# Editing a minibinder against a Klebsiella DUF1176 protein

The target is a DUF1176 domain-containing protein from Klebsiella pneumoniae, possibly just one domain of it.

Target sequence: VWLEAGGKSANIVFADCSERMTNSHCSLDPFRREIRVTALTDDKVLLMTSCESGAYNTVWLAWLVSRQRPYVARQVRLTLPFQPPGEAPREIELINASYDDRRHELVTLDKGRGAGDCGIQTRWRFDGQRFSLSRYAQQPTCDNWQGPDAWPTLWITR

Starting binder, 91 residues: MSEEEKRKEDRERFIRFIDELMEIAKSDPGKKGLAKILRLVSISGGHDWEIVKKENYEKYKKALSELIELAKSGASPEEIIKKLKEIKALI

Structure prediction before any mutation:
């Protein structure tokens, strides 16, 4: 599966990838799904599509797609290098996922409530080939009205 | 946006979410619909105390657990909708 920002070839590959996703796991109707394409480097594109929407959390699927022959798409899966507290899973779902261009990081935000002042934020820096955890922050109580930047950091890479 | 406005918006959003779950129960009765409800509940977070009156918090947690058990056991749409209405009334 190949994707390139802009052009008919990108649209055709994009549609094929989206169709396979809808046939497998996603509860959002195809018309309601949002698709995002982000150029990460000259060689790589991040393809994301919204898959499921809860009350205040949207789960995304993402692929890292090569821009050079042979065109290869690999699903992005995010695994923590440690066991988080409270028996939380080591595999991180792409909840409210976005890409921070300035920091070159894929960001997830698992909101504990709609205000977004509690939950878990993860940041994953792209090195040209893969995403590696750069920050894991958690605010378990929902009474502080502070965003993720203020949450206690449980793991960080310099 | 003020803290009070955010809390009101959160409650309204959660109420609409409950209504959406009821629609799933009606339009997709059976194992697939119940699995969808269970999945969506699991990704909505577990810290809902700000949208539930403090005196109702324990009732809310119990009602939510009962919804989950009903869905796992394959309960009828009518049973699921009844439980969702109970949860909605506690908000």
């Amino acid at each position: 599966v190949w994707l390139e920002a802009g052009g008919k070839s990108a649209n055709i590959v994009f549609a094929d990838c989206s169709e396979r996703m809808t046939n497998s796991h996603c509860s959002l109707d195809p018309f309601r799904r949002e698709i995002r394409v982000t150029a990460l480097t000259d060689d790589k594109v991040l393809l994301m599509t919204s898959c499921e929407s809860g009350a205040y959390n949207t789960v995304w699927l993402a692929w890292l797609v090569s821009r050079q022959r042979p065109y290869v798409a690999r699903q992005v899966r995010l695994t923590l290098p440690f066991q988080p507290p409270g028996e939380a899973p080591r595999e991180i779902e792409l909840i409210n996922a976005s890409y921070d261009d300035r920091r070159h990081e894929l960001v997830t935000l698992d909101k504990g409530r709609g205000a977004g002042d509690c939950g878990i934020q993860t940041r994953w820096r792209f090195d040209g080939q893969r995403f590696s955890l750069s920050r894991y922050a958690q605010q378990p109580t929902c009474d502080n009205w502070q965003g993720p930047d203020a949450w206690p950091t449980l793991w960080i890479t310099r | 946006m003020s803290e009070e406005e955010k809390r009101k918006e959160d409650r309204e959003r959660f109420i609409r979410f409950i209504d959406e779950l009821m629609e799933i129960a009606k339009s997709d009765p059976g194992k697939k619909g119940l699995a969808k409800i269970l999945r969506l509940v699991s990704i909505s977070g577990g810290h809902d105390w700000e949208i539930v009156k403090k005196e109702n918090y324990e009732k809310y947690k119990k009602a939510l657990s009962e919804l989950i058990e009903l869905a796992k056991s394959g309960a009828s749409p009518e049973e699921i909708i009844k439980k969702l209405k109970e949860i909605k009334a506690l908000i």

The site consists largely of target loops, including G54 to Y56, G112 to A115, and a stretch bearing P140, C142 and W145. Target strands contribute residues such as E52, N57 and V59. The binder meets this surface with its first two helices and the loop after helix 2. All structures and effects described here are predicted, and none comes from measurement.

Edits always refer to the binder. Each mutant is made from the running best, initially the starting design.

## L40->T

Q: Should L40->T be considered a predicted downgrade from the running best?

A: Yes, a downgrade. Binder L40, in helix 2, only grazes target S27, S53 and G54, yet with threonine the binder cannot be placed confidently. Such light contacts hardly explain the loss, though threonine may suit the helix less well.

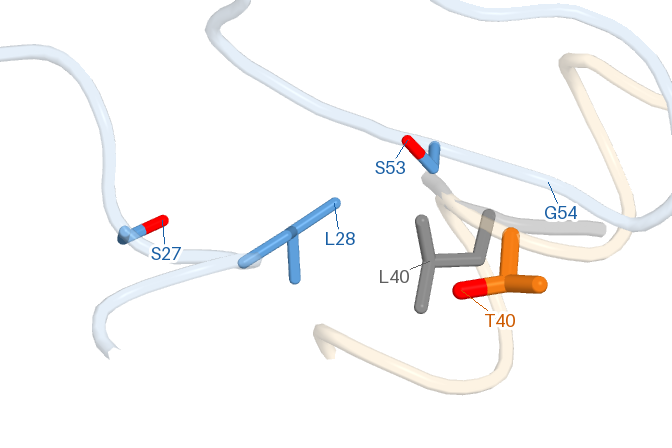
L40->T, with the old side chain gray, the new one orange, and target S27, L28, S53 and G54 blue. Throughout, dashed lines are the polar contacts of just the one model drawn; the discussion ignores those that don't recur across predictions.

## F17->S

Q: Is F17->S expected to make this a weaker binder?

A: Yes, much weaker. Binder F17, in helix 1, rests against target G54 and A55, small residues that leave backbone accessible to a broad ring. Serine probably cannot cover that patch, and no reliable pose emerges.

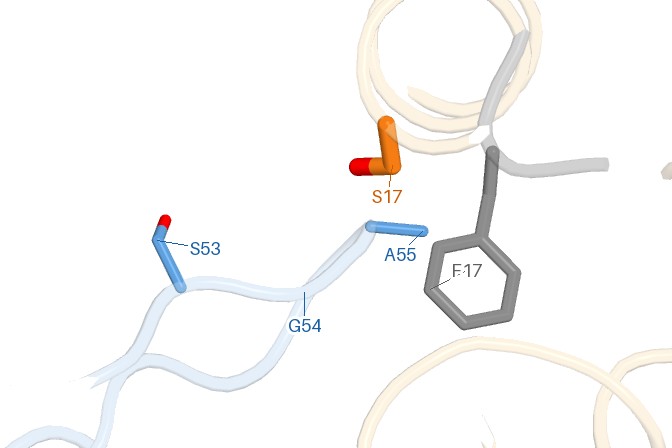
F17->S beside target S53, G54 and A55.

## D10->F + F17->I

Q: Does D10->F + F17->I give better predicted affinity than the running best has?

A: No, far poorer affinity. Binder D10, in helix 1, lies against target G114 and hydrogen-bonds to the backbone of A115, while binder F17 covers target G54 and A55. With both replaced, the binding mode is uncertain, and neither edit can be blamed alone.

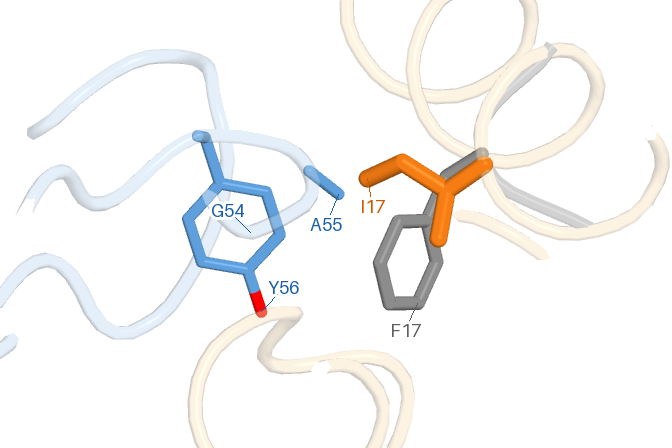
F17->I near target G54, A55 and Y56, with the mutant laid onto the earlier design's pose.

## D10->Q + E50->V

Q: What does D10->Q + E50->V do to predicted affinity?

A: It leaves it about unchanged, and the edits are not kept. Glutamine preserves the aspartate's contacts with target G114 and A115. In the binder's loop, valine trades a salt bridge to target R113 for packing against R113 and W145, which may be an even exchange.

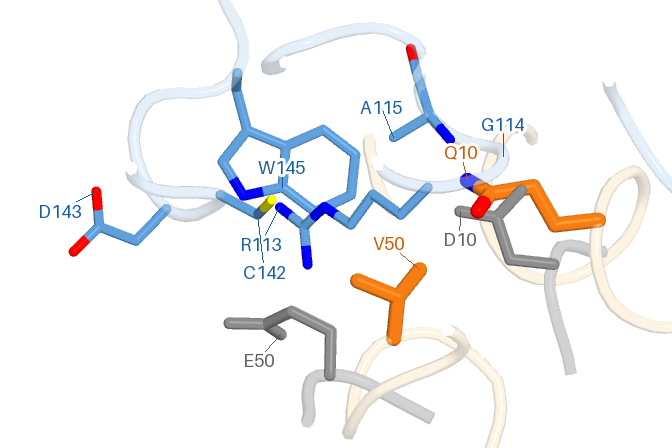
D10->Q + E50->V among target R113, G114, A115 and W145.

## G45->A

Q: Does G45->A count as a downgrade in the predictions?

A: Yes, it does. The backbone of binder G45, in the loop, hydrogen-bonds to target Y56, whereas alanine merely brushes that tyrosine. Glycine allows backbone shapes that other residues resist, and this loop may need one.

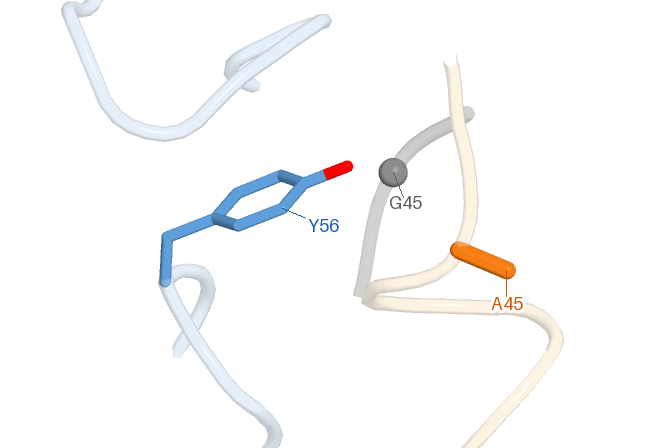
G45->A beside target Y56, with the old binder laid onto the new pose.

## K6->Y + I43->H

Q: Does K6->Y + I43->H weaken modelled binding?

A: Yes, greatly. Binder K6, in helix 1, leans on target W145. Binder I43, in helix 2, sits against target G54 and V59, with its backbone hydrogen-bonded to N57. The mutant yields no dependable pose, and the effects of its edits cannot be separated.

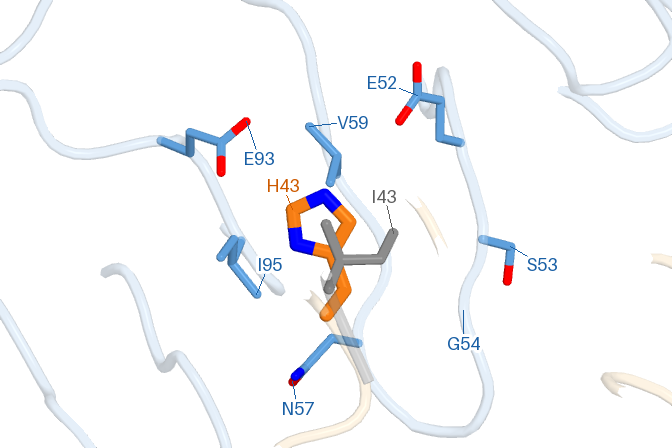
I43->H among target E52, G54, N57, V59 and E93.

## D10->V

Q: Does D10->V give better computed affinity than the running best has?

A: Yes, better affinity, and the edit is carried forward. Valine stays against target G114 but gives up the hydrogen bond to the backbone of target A115. That bond appears dispensable, perhaps because a compact nonpolar group is less costly to shield from water than a charged one.

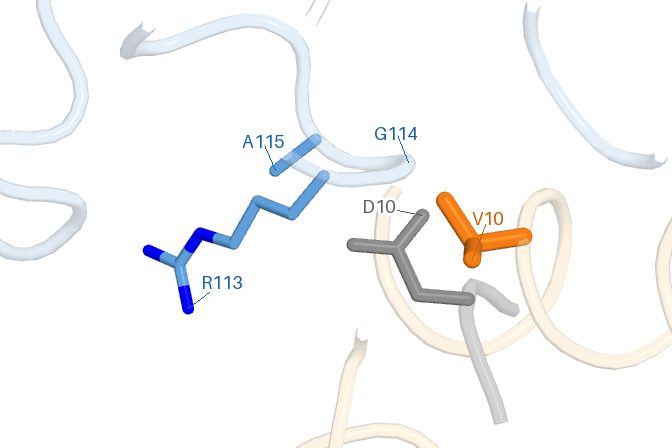
D10->V beside target R113, G114 and A115.

## G45->Y

Q: What does G45->Y do to expected affinity?

A: It lowers it sharply. In the running best, binder G45 only skims target Y56, and with tyrosine the complex has no convincing arrangement. Since alanine also fares poorly, the loop probably needs glycine's small size or flexibility.

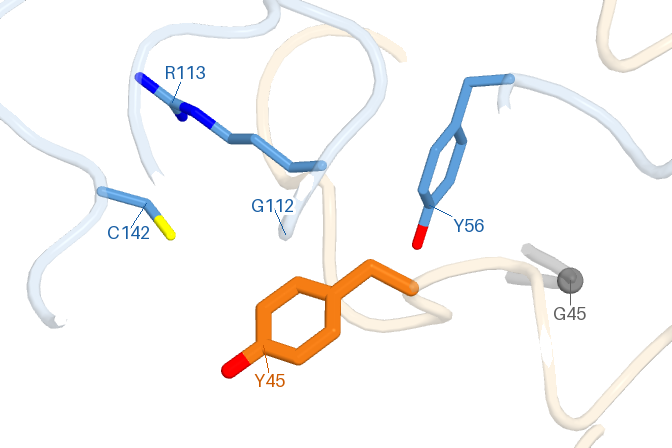
G45->Y near target Y56, G112, R113 and C142, with the mutant laid onto the earlier design's pose.

## L40->H

Q: Should L40->H be considered a predicted downgrade?

A: Yes, a large one. Leucine lightly touches target S27, E52, S53 and G54. Histidine presses against target E52 and S53 and hydrogen-bonds to S27 and the S53 backbone. These added contacts do not explain the result, though partly burying a polar ring may cost more than they return.

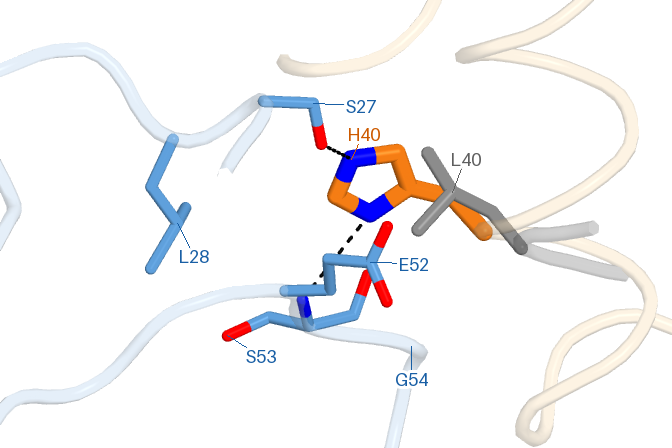
L40->H beside target S27, E52, S53 and G54.

## F17->L

Q: Is F17->L predicted to make this a weaker binder?

A: Yes, far weaker. Leucine is still hydrophobic, but without the ring over target G54 and A55 the binder finds no trustworthy placement. This suggests that phenylalanine's size and flat shape matter as well as its nonpolar character.

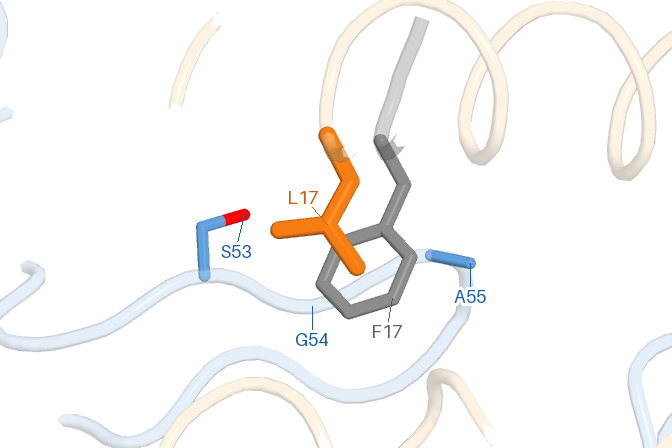
F17->L beside target S53, G54 and A55.

## S44->N

Q: Does S44->N give better modelled affinity than the running best has?

A: Yes, far better, and it joins D10->V in the running best. Binder S44, in the loop, lies along target G54 to N57 and hydrogen-bonds to the backbones of A55 and Y56. Asparagine retains only the A55 bond and the Y56 packing.

Elsewhere, binder F14 now meets target Y56 and binder I43 settles against target N57, although binder R7 nears the like charge of target R113. The benefit may come from better seating of neighbouring residues, since asparagine's own contacts do not account for it.

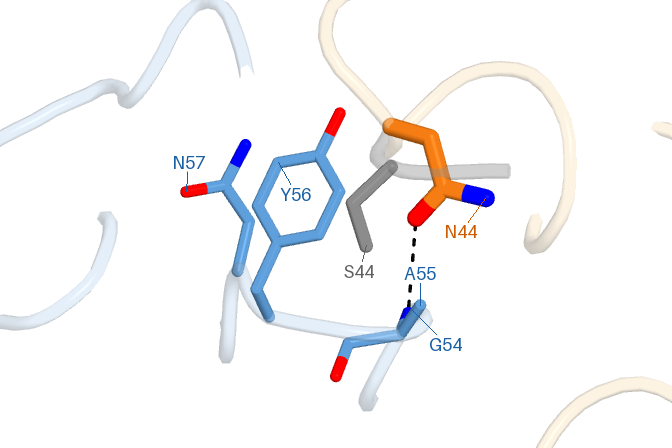
S44->N alongside target G54, A55, Y56 and N57.

## V10->F + E50->F

Q: What does V10->F + E50->F do to computed affinity?

A: It lowers it. Binder F10 reaches target A115 as well as G114. Binder F50 stays against target R113 and adds W145, but forfeits the salt bridge to R113. Binder R7 also leaves the vicinity of that arginine. The lost bridge or the added bulk may outweigh these gains, but neither edit is isolated.

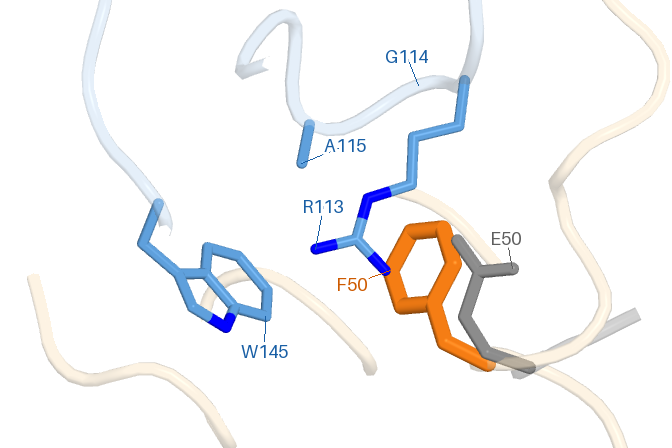
E50->F near target R113, G114, A115 and W145.

## E3->K + H47->K

Q: Is E3->K + H47->K a predicted downgrade from the running best?

A: No, an upgrade, and both edits are carried forward. In helix 1, binder K3 rests on target W145 as glutamate did, though without its hydrogen bond. In the loop, binder K47 keeps the backbone-to-backbone bond with target G112 and the contact with C142, loses the packing against G112, and adds a hydrogen bond to the P140 backbone.

Binder K6 also gains contact with target A115, and binder R7 no longer sits close to target R113. Lysine's long reach to a backbone carbonyl may help, but the credit belongs to the pair.

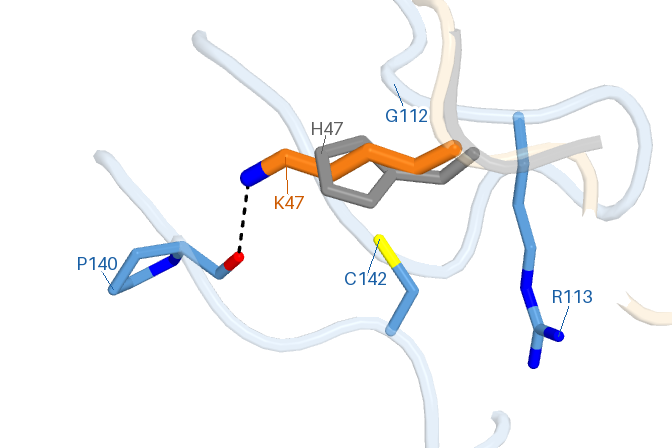
H47->K among target G112, R113, P140 and C142.

## I43->H

Q: Does I43->H by itself weaken predicted binding?

A: Yes, it does. Histidine keeps the backbone bond to target N57 and the contact with V59, but exchanges packing against E52 and G54 for hydrogen bonds to E52 and E93. Among other shifts, binder F14 loses target Y56 and binder R39 stops packing against target E52. A nonpolar fit seems worth more here than new polar bonds.

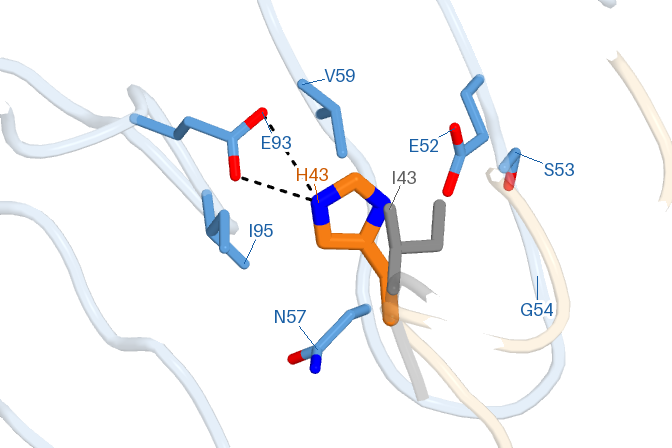
I43->H among target E52, G54, N57, V59 and E93.

## L40->H + K47->F

Q: Does L40->H + K47->F give better expected affinity than the running best has?

A: No, much poorer affinity. The model cannot settle on a pose. Phenylalanine has no side-chain donor to replace lysine's bond to target P140. However, L40->H, near target S27 and S53, is already very damaging alone in an earlier design, so the part played by K47->F is unclear.

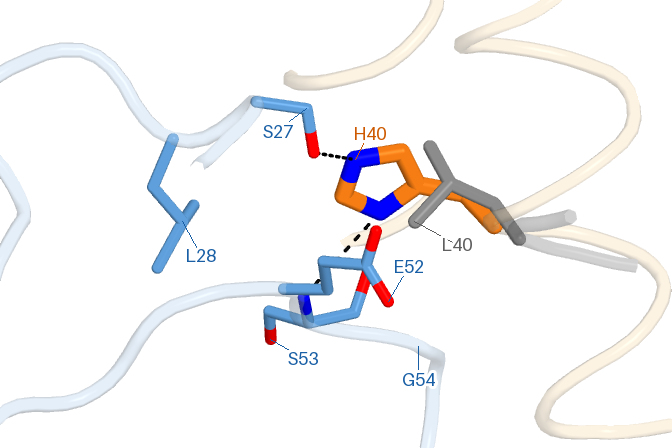
L40->H near target S27, L28, E52 and S53.

## I43->T

Q: What does I43->T do to modelled affinity?

A: It lowers it. Threonine preserves the backbone bond to target N57 but loses isoleucine's packing against E52, G54 and V59. Binder K36 and N44 gain contacts, yet binder F14 leaves target A55 and Y56, and binder E20 loses its salt bridge to target R32. As with histidine, a polar replacement appears to seat the binder less well.

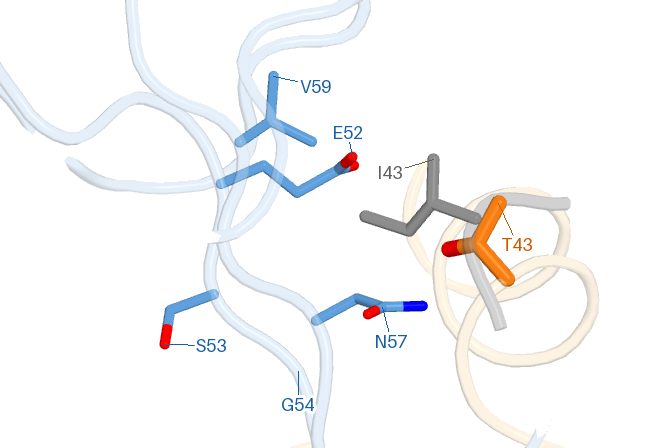
I43->T beside target E52, G54, N57 and V59.

## K3->E + F17->I

Q: Should K3->E + F17->I be considered a predicted downgrade?

A: Yes, a severe one. It restores the original glutamate by target W145 and removes the ring from target G54 and A55, leaving no credible pose. The other results at binder position 17 make F17->I the likelier cause, although it is never tested alone.

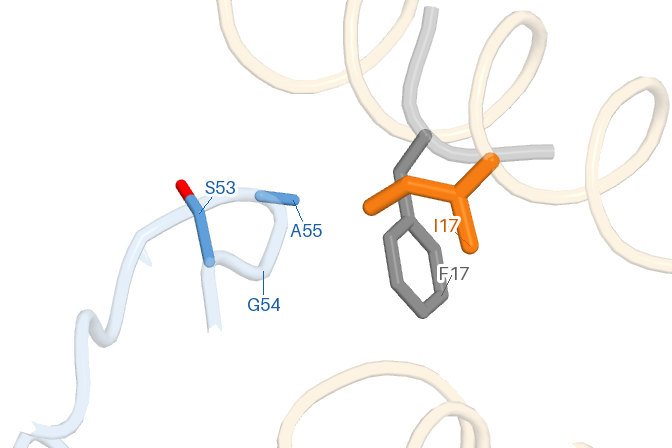
F17->I beside target S53, G54 and A55.

## D48->N

Q: Is D48->N expected to make this a weaker binder?

A: Yes, weaker. Binder D48, in the loop, nestles against target Y56 and R113 and hydrogen-bonds to Y56 and the G114 backbone. Asparagine makes only glancing contact with them. Binder N44 gains contacts, but binder F14, I43 and K47 lose interactions with target Y56, E52 and G112, respectively. Aspartate's negative charge probably suits the nearby arginine and backbone amide, helping to anchor the loop.

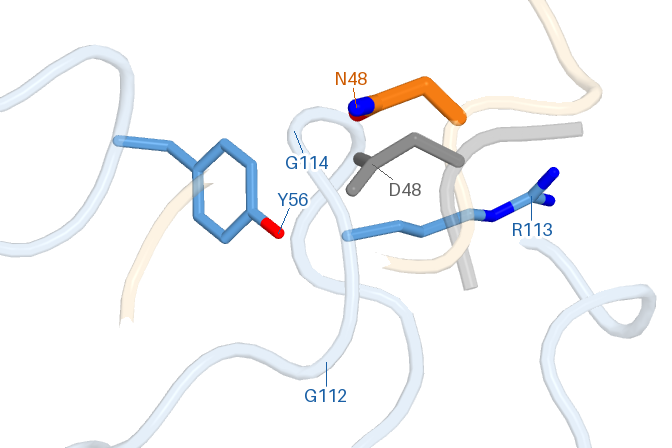
D48->N among target Y56, G112, R113 and G114.

## The design with E3->K + D10->V + S44->N + H47->K

The best design overall carries these four edits. It is predicted to bind far better than the start, and its interface is modelled with confidence.

Final sequence: MSKEEKRKEVRERFIRFIDELMEIAKSDPGKKGLAKILRLVSINGGKDWEIVKKENYEKYKKALSELIELAKSGASPEEIIKKLKEIKALI

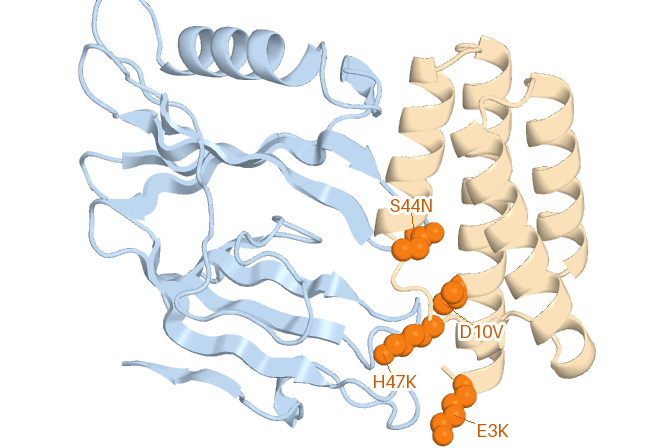
The whole final complex, with the target pale blue, the binder pale orange, and side chains that differ from the start as orange spheres.

## What this target wants from a binder

Around target G54 to Y56, the predictions favor a close nonpolar fit from the binder's helices: an aromatic ring at F17, isoleucine at 43 reaching target V59, and leucine at 40 despite its light contact. Binder F14 adds packing, while binder E20 forms a salt bridge to target R32 and binder R39 pairs with target E52 and E93, though these three positions are untested.

In the binder's loop, the predictions favor asparagine at 44, glycine at 45 and negatively charged aspartate at 48, all engaging target Y56. They also favor compact valine at binder position 10, against target G114, and lysines at binder positions 3 and 47, supported only as a pair. The evidence for binder E50's salt bridge is mixed.

The predictions argue against replacing binder F17, enlarging G45, neutralizing D48, or putting polar residues at 40 and 43. Extra hydrogen bonds are a poor guide on their own: histidine adds them at both 40 and 43, and predicted binding still falls.